Student: How does a nanobody grip a site where an exposed tryptophan sits among lysines and glycine-containing loops, mixing greasy surface, positive charge and bare backbone? The target is a redoxin family protein from Pasteurellaceae, or possibly one domain of it.

Target: MMKKIISLLIMMLSLNSYAQENSHLGHIPLKDLNQNQITLDKYQGKKIYIKAWASWCSICLAGLAEIEEISQKANNDIEIITIVSPGHKGEKTTNQFIEWYKGIESDYPNITVLLDEQGDFIKL

Starting nanobody: QVQLQESGGGLVQAGGSLRLSCAASGSIDDDDVFTWYRQAPGKQREWVATMDGDDYTSYASSVEGRFTLSRDNAKNTVYLQMNSLKPEDTAVYYCNLFDDSGSYWGQGTQVTVSS

In silico complex, binder last:
Amino acid sequence: MMKKIISLLIMMLSLNSYAQENSHLGHIPLKDLNQNQITLDKYQGKKIYIKAWASWCSICLAGLAEIEEISQKANNDIEIITIVSPGHKGEKTTNQFIEWYKGIESDYPNITVLLDEQGDFIKL
Amino acid sequence: QVQLQESGGGLVQAGGSLRLSCAASGSIDDDDVFTWYRQAPGKQREWVATMDGDDYTSYASSVEGRFTLSRDNAKNTVYLQMNSLKPEDTAVYYCNLFDDSGSYWGQGTQVTVSS
């Protein structure tokens, strides 16, 4: 019947104006799909929408088309970012997730996927 | 709080079969997500298979066609049937449960496949 929905926080942040309280969010170690290290400080000065998801979550997968559509229409003031947590909460480990996502990546050219390999983001 | 206990590991010759069990201390339902991971000595942990509901099973390419997930909700247990075992399947196998209360791990069961 009902599938579990990873309904993580959609958070609009201005990192410039909120550095004193949310500085730890900007330092969470993430990776891009090429496994380059990245933090949300990269997006300083922009509003950030964050959607967490998982490859096993069918409702999340169905929603990727909507996220792609919104990301196409987003202006330069807003970053729409999705986060998965490889090796946590039933997700594939990093290399396996990346290989899997490459199979569908061309359907979502405007979606940013960041990898919370350490699991630090999902602890928020 | 849910506790998980893996069992069914052991020593088996290549080409053999084993069935792993992951028994949960509480009720499980169709919305619970069960995952098997494995870790061989000196290697990073890798994903083996995930079951989400009745219709959603997914397997790593290295095991697809040989391993099968199943569940018995009356026994609060998920199974991993492992057929046509190869020496590269040698690892400690870990069960993970993710439900609306959290994510839980078993302690692991050793599988050793000899040639």

Tutor: We can compare each variant with the working design, the best so far. All structures and outcomes here are computed predictions, not measurements. Numbering is sequential along each chain, with no antibody scheme, and swaps are always in the binder.

Student: How does Phe98Ile with Ser103Thr alter the interaction?

Tutor: It is predicted to be greatly diminished. In CDR3, Phe98 rests against target Trp56 and Lys89 and makes a backbone hydrogen bond to Lys4; isoleucine keeps only Lys89. Position 103 grazes that lysine either way. Losing the ring is the likelier cause, though the swaps come together.

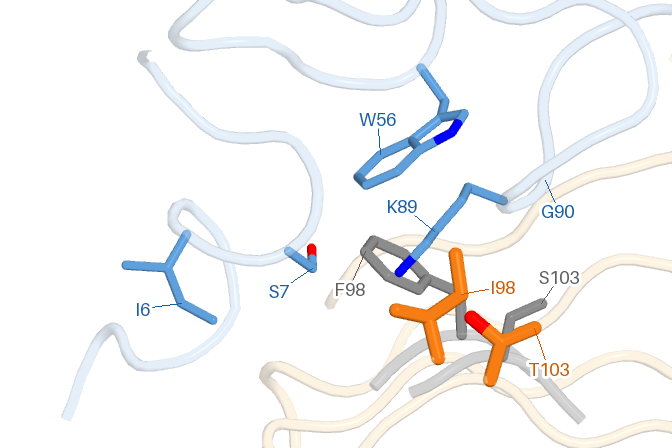
Phe98Ile and Ser103Thr, old side chains gray and new orange, with target residues including Trp56 and Lys89 in blue. Here and below, any dashes link polar atoms that lie close in one sampled model; some don't hold up in repeat predictions, and the text doesn't count them.

Student: What is the verdict on Asp32Tyr?

Tutor: Favourable; predicted binding goes up, and the swap is kept. This CDR1 residue trades a salt bridge with target Lys4 for a glancing contact, which does not explain the gain.

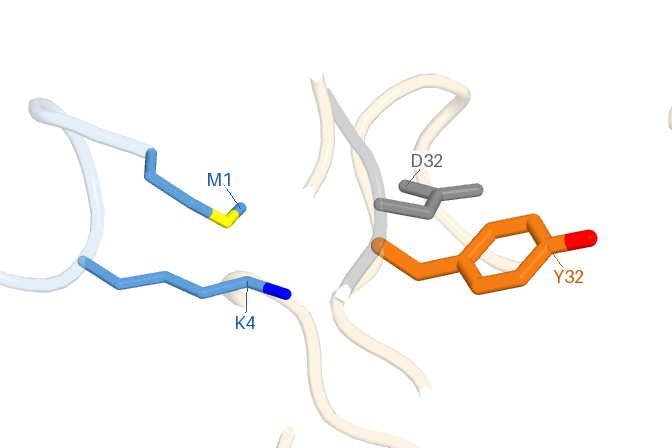
Asp32Tyr beside target Met1 and Lys4.

Student: Is Asp31Phe with Val33Met an improvement?

Tutor: No, a large predicted step backward. In CDR1, Asp31 brushes target Lys3 and Lys4, while Val33 sits against Trp56. The variant cannot be placed reliably, so crowding by the larger side chains is only a guess.

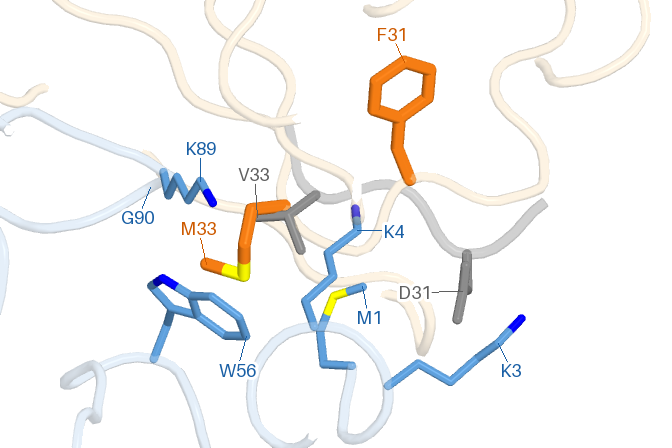
Asp31Phe and Val33Met overlaid on the earlier pose, with target Lys3, Lys4 and Trp56.

Student: What does Ser103Ala do to target engagement?

Tutor: It probably weakens it greatly. Ser103 lies against target Lys89, and with alanine no dependable binding arrangement emerges. A polar group may matter beside that lysine.

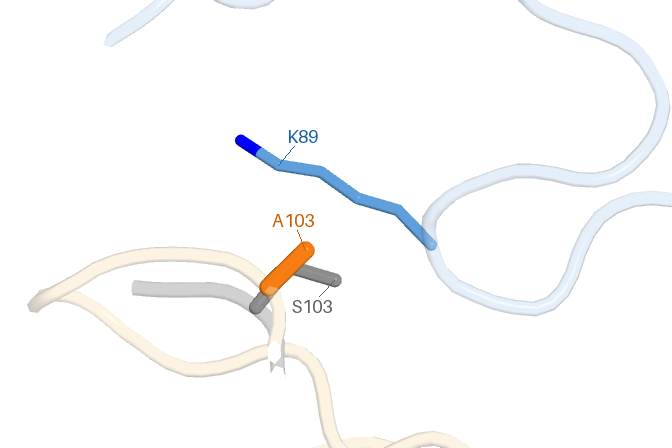
Ser103Ala overlaid on the earlier pose, beside target Lys89.

Student: How does Ser101Asp alter the interaction?

Tutor: It leaves the modelled interaction essentially unaltered and is not kept. Neither residue at this CDR3 position holds a contact with the target.

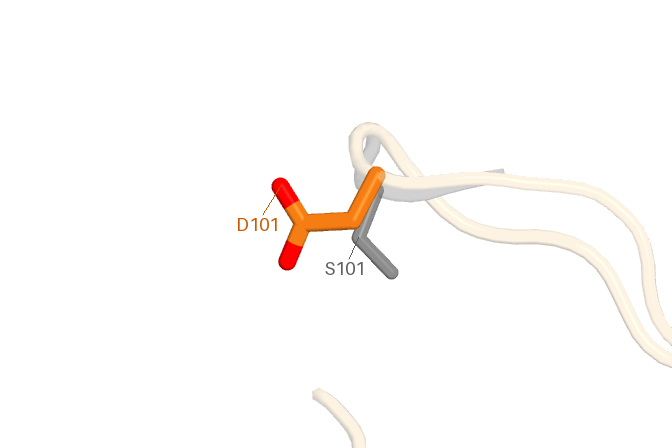
Ser101Asp, with no target residue near enough to draw.

Student: What verdict would you give Gly53Pro with Ser58Asp?

Tutor: Favourable; computed binding rises, and both CDR2 swaps join the working design. Neither old residue has a lasting contact. Now Pro53 skims target Lys3, Ile5 and Trp56, and Asp58 forms a salt bridge with target Lys92. Charge pairing plausibly helps, though proline may also stiffen the loop.

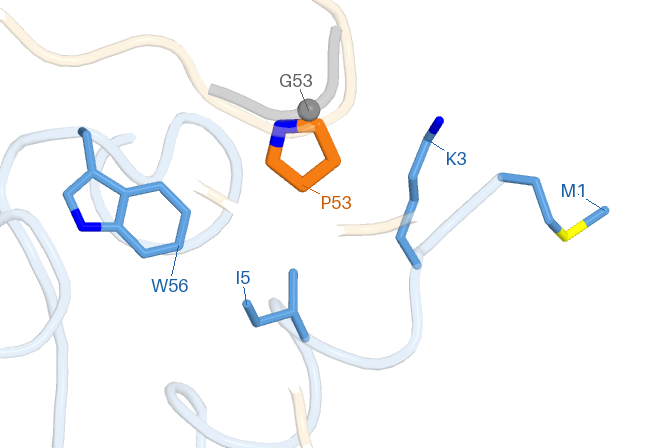
Gly53Pro near target Lys3, Ile5 and Trp56.

Student: Does Asp31Glu with Asp99Ser improve on that?

Tutor: No, it is predicted to be roughly equal, so neither stays. Position 31 moves from target Lys3 to Lys4, hydrogen bonding to its backbone, while CDR3 position 99 loses faint contacts with target Ile5 and Leu8. These changes may cancel or simply matter little.

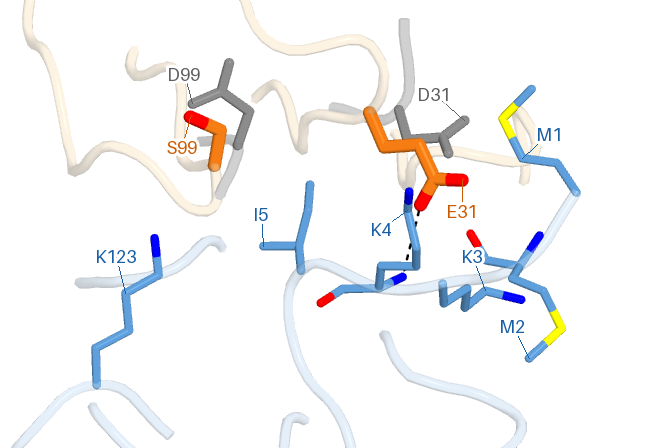
Asp31Glu and Asp99Ser with target Lys3, Lys4 and Ile5.

Student: Predict the consequence of Phe98Met.

Tutor: Probably weaker engagement. Phenylalanine here meets target Ile5, Trp56 and Lys89, and methionine loses Ile5. A flexible chain may also fit the tryptophan and the lysine's hydrocarbon stem less well than a flat ring.

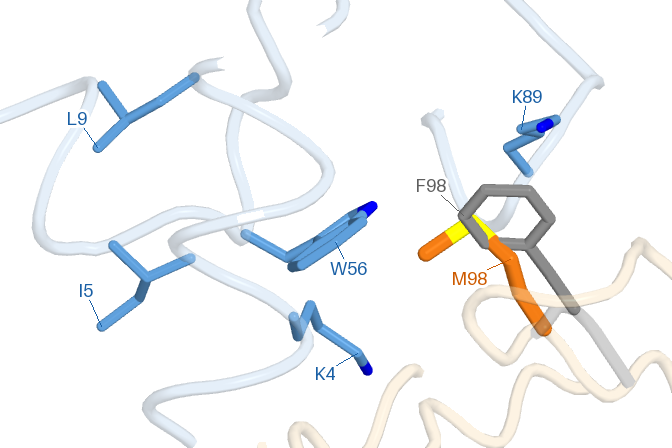
Phe98Met among target Ile5, Trp56 and Lys89.

Student: How does Asp58Gly change the interaction?

Tutor: The predicted interaction is sharply diminished, with no trustworthy placement left. Glycine removes the carboxylate paired with target Lys92, which suggests that the salt bridge matters, although a looser backbone could contribute.

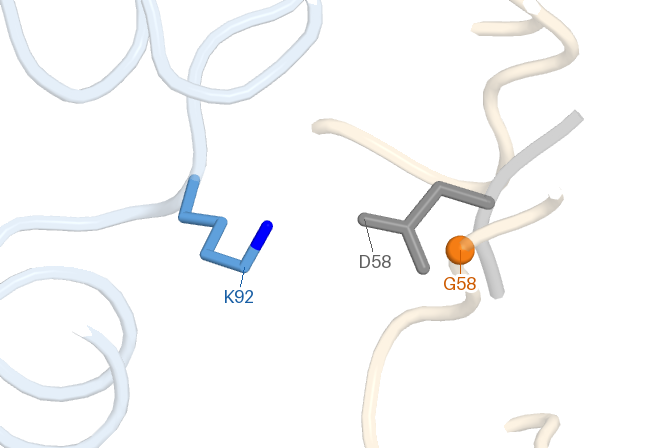
Asp58Gly beside target Lys92.

Student: Your verdict on Thr50Ser with Asn96Gln?

Tutor: Unfavourable; expected binding goes down. Thr50 in CDR2 presses on target Trp56 and hydrogen bonds to the Gly90 backbone; serine does neither. In CDR3, Asn96 only grazes target Gly90, whereas glutamine bonds to its backbone and leans on Lys89. That apparently fails to compensate.

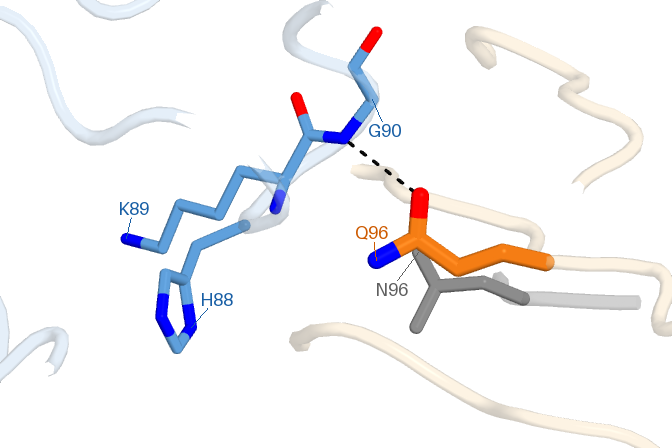
Asn96Gln with target His88, Lys89 and Gly90.

Student: Is Phe98Gln an improvement on the working design?

Tutor: No, a predicted step backward. Glutamine retains target Lys89 but loses Ile5 and Trp56, presumably because a polar amide suits those greasy surfaces poorly.

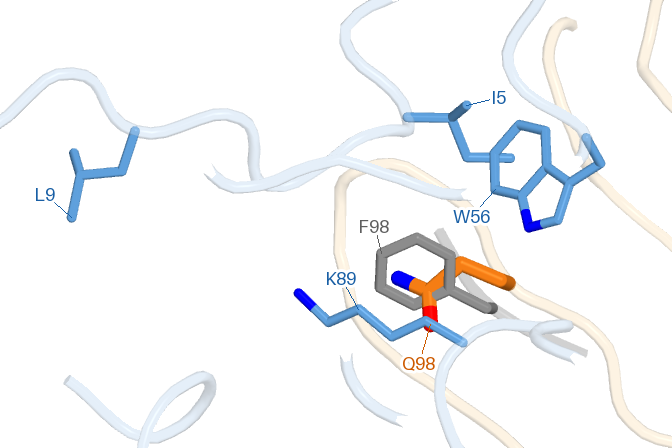
Phe98Gln among target Ile5, Trp56 and Lys89.

Student: What follows from Asp58Pro with Asn96Asp?

Tutor: Probably much weaker engagement, and the binder has no reliable position. Proline cannot make the salt bridge to target Lys92, and position 96 gains a charge where it brushed target Gly90. Either could hurt, though the first echoes Asp58Gly.

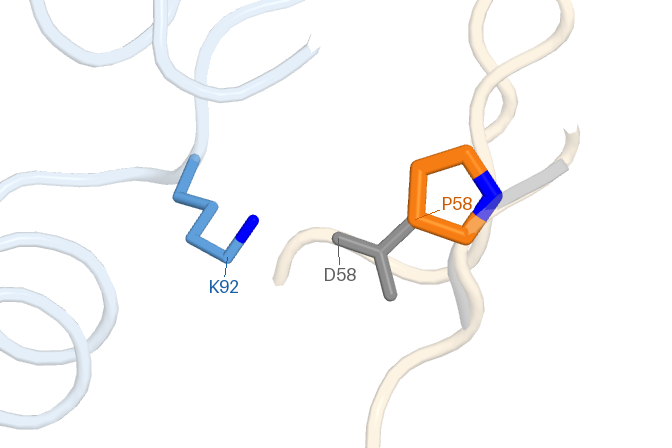
Asp58Pro overlaid on the earlier pose, beside target Lys92.

Student: How does Asp52Ala with Ser103Glu alter the interaction?

Tutor: The modelled interaction is enhanced, and both are carried forward. In CDR2, Asp52 hardly reaches target Trp56, whereas alanine settles against it, as does the binder's Tyr56. Ser103 has no stable contact by now, but glutamate lies along target His88 and Lys89, hydrogen bonding to the histidine and the lysine's backbone. Removing charge beside the tryptophan and extending a polar group toward the loop could both help.

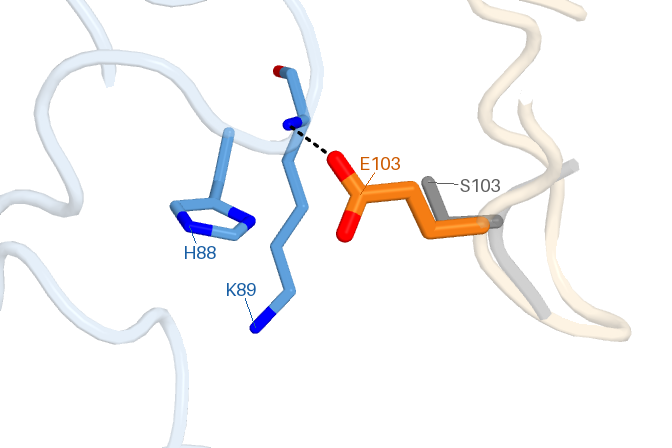
Ser103Glu with target His88 and Lys89.

Student: What verdict does Asp99Leu get?

Tutor: Neutral; predicted binding is flat, so aspartate stays. It has no steady partner here, while leucine skims target Ile5 and Leu124. Binder Asp31 also gains contact with target Lys3 and hydrogen bonds to the Lys4 and Ile5 backbone, without evident benefit.

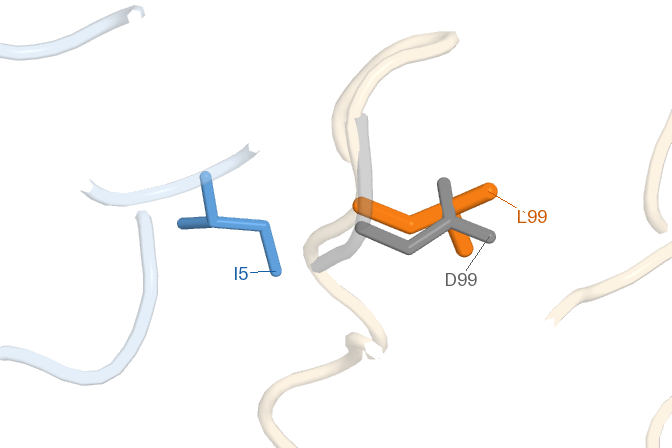
Asp99Leu near target Ile5.

Student: Is Tyr56Met with Phe98Tyr an improvement?

Tutor: No, roughly equal in the prediction, and neither is adopted. Tyr98 preserves the contacts with target Trp56 and Lys89, consistent with a preference for a ring. Binder position 56, in CDR2, lets go of that tryptophan, but Pro53 moves against it and binder Asp54 hydrogen bonds to target Ser58, perhaps compensating.

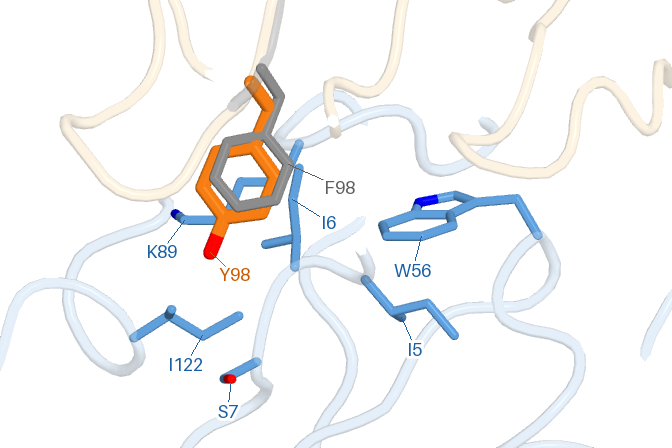
Phe98Tyr with target Ile5, Trp56 and Lys89.

Student: Predict the consequence of Asp29Thr with Tyr56Asn.

Tutor: Probably no change in engagement, so the working design stands. CDR1 position 29 loses a salt bridge with target Lys4, and binder position 56 again leaves target Trp56. The same Pro53 and Asp54 contacts appear, so the lost ones seem replaceable.

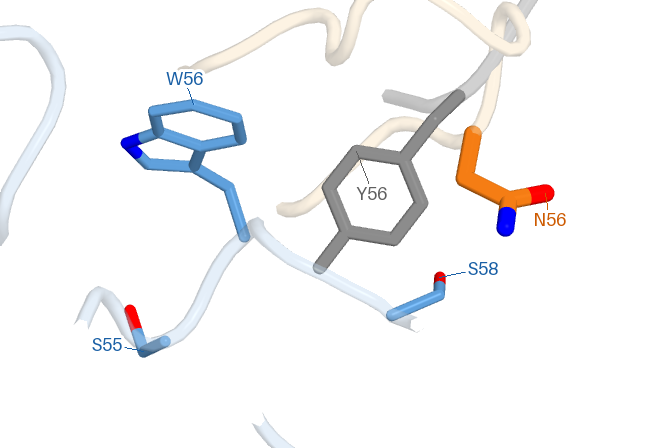
Tyr56Asn near target Ser55, Trp56 and Ser58.

Student: How does Asp31Val alter the interaction?

Tutor: It is predicted to leave it about the same, and is not kept. Aspartate brushes target Met1, Met2, Lys4 and Ile5; valine nestles against Met1 and Ile5, while binder Pro53 meets target Trp56. Extra packing near the target's N-terminus seems to count for little.

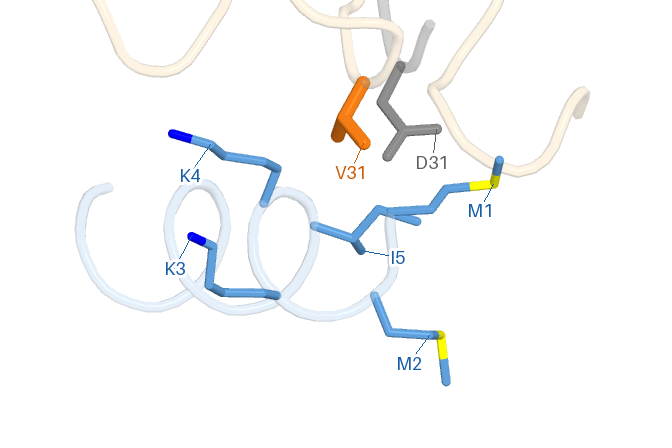
Asp31Val with target Met1, Met2, Lys4 and Ile5.

Student: Which design comes out best overall?

Tutor: The one carrying Asp32Tyr, Asp52Ala, Gly53Pro, Ser58Asp and Ser103Glu, predicted to bind far better than the start.

Final nanobody: QVQLQESGGGLVQAGGSLRLSCAASGSIDDDYVFTWYRQAPGKQREWVATMAPDDYTDYASSVEGRFTLSRDNAKNTVYLQMNSLKPEDTAVYYCNLFDDSGEYWGQGTQVTVSS

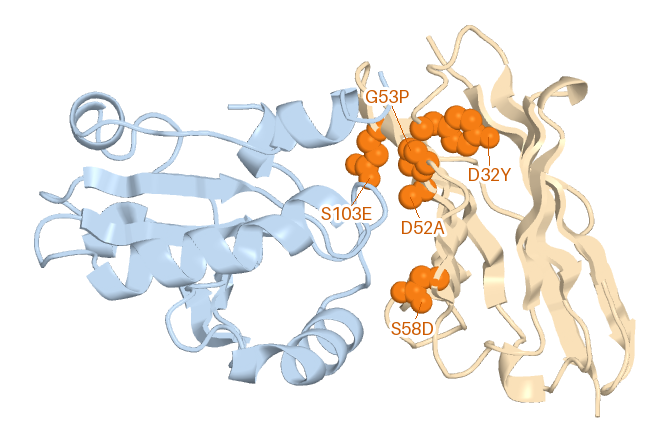
The final complex, target pale blue and binder pale orange, with side chains that differ from the start as orange spheres.

Student: So what does this target want from a binder?

Tutor: The predictions favour uncharged packing around target Trp56, from binder Val33, Thr50, Ala52 and an aromatic ring at 98. They favour acidic partners for the target's basic loop: binder Asp58 for Lys92, and Glu103 for His88 and Lys89, though Ala52 and Glu103 are only judged together. Binder Thr35, Tyr37 and Trp47 supply framework contacts along that stretch, but are never varied.

Binder positions 29, 31, 56, 99 and 101 tolerate some change without predicted gain, while Tyr32 is favoured for unclear reasons. The predictions argue against losing the ring at 98 or the acid at 58, and against alanine at 103. Less certainly, since the evidence comes from paired swaps, they discourage trimming Thr50 or adding bulk at both 31 and 33.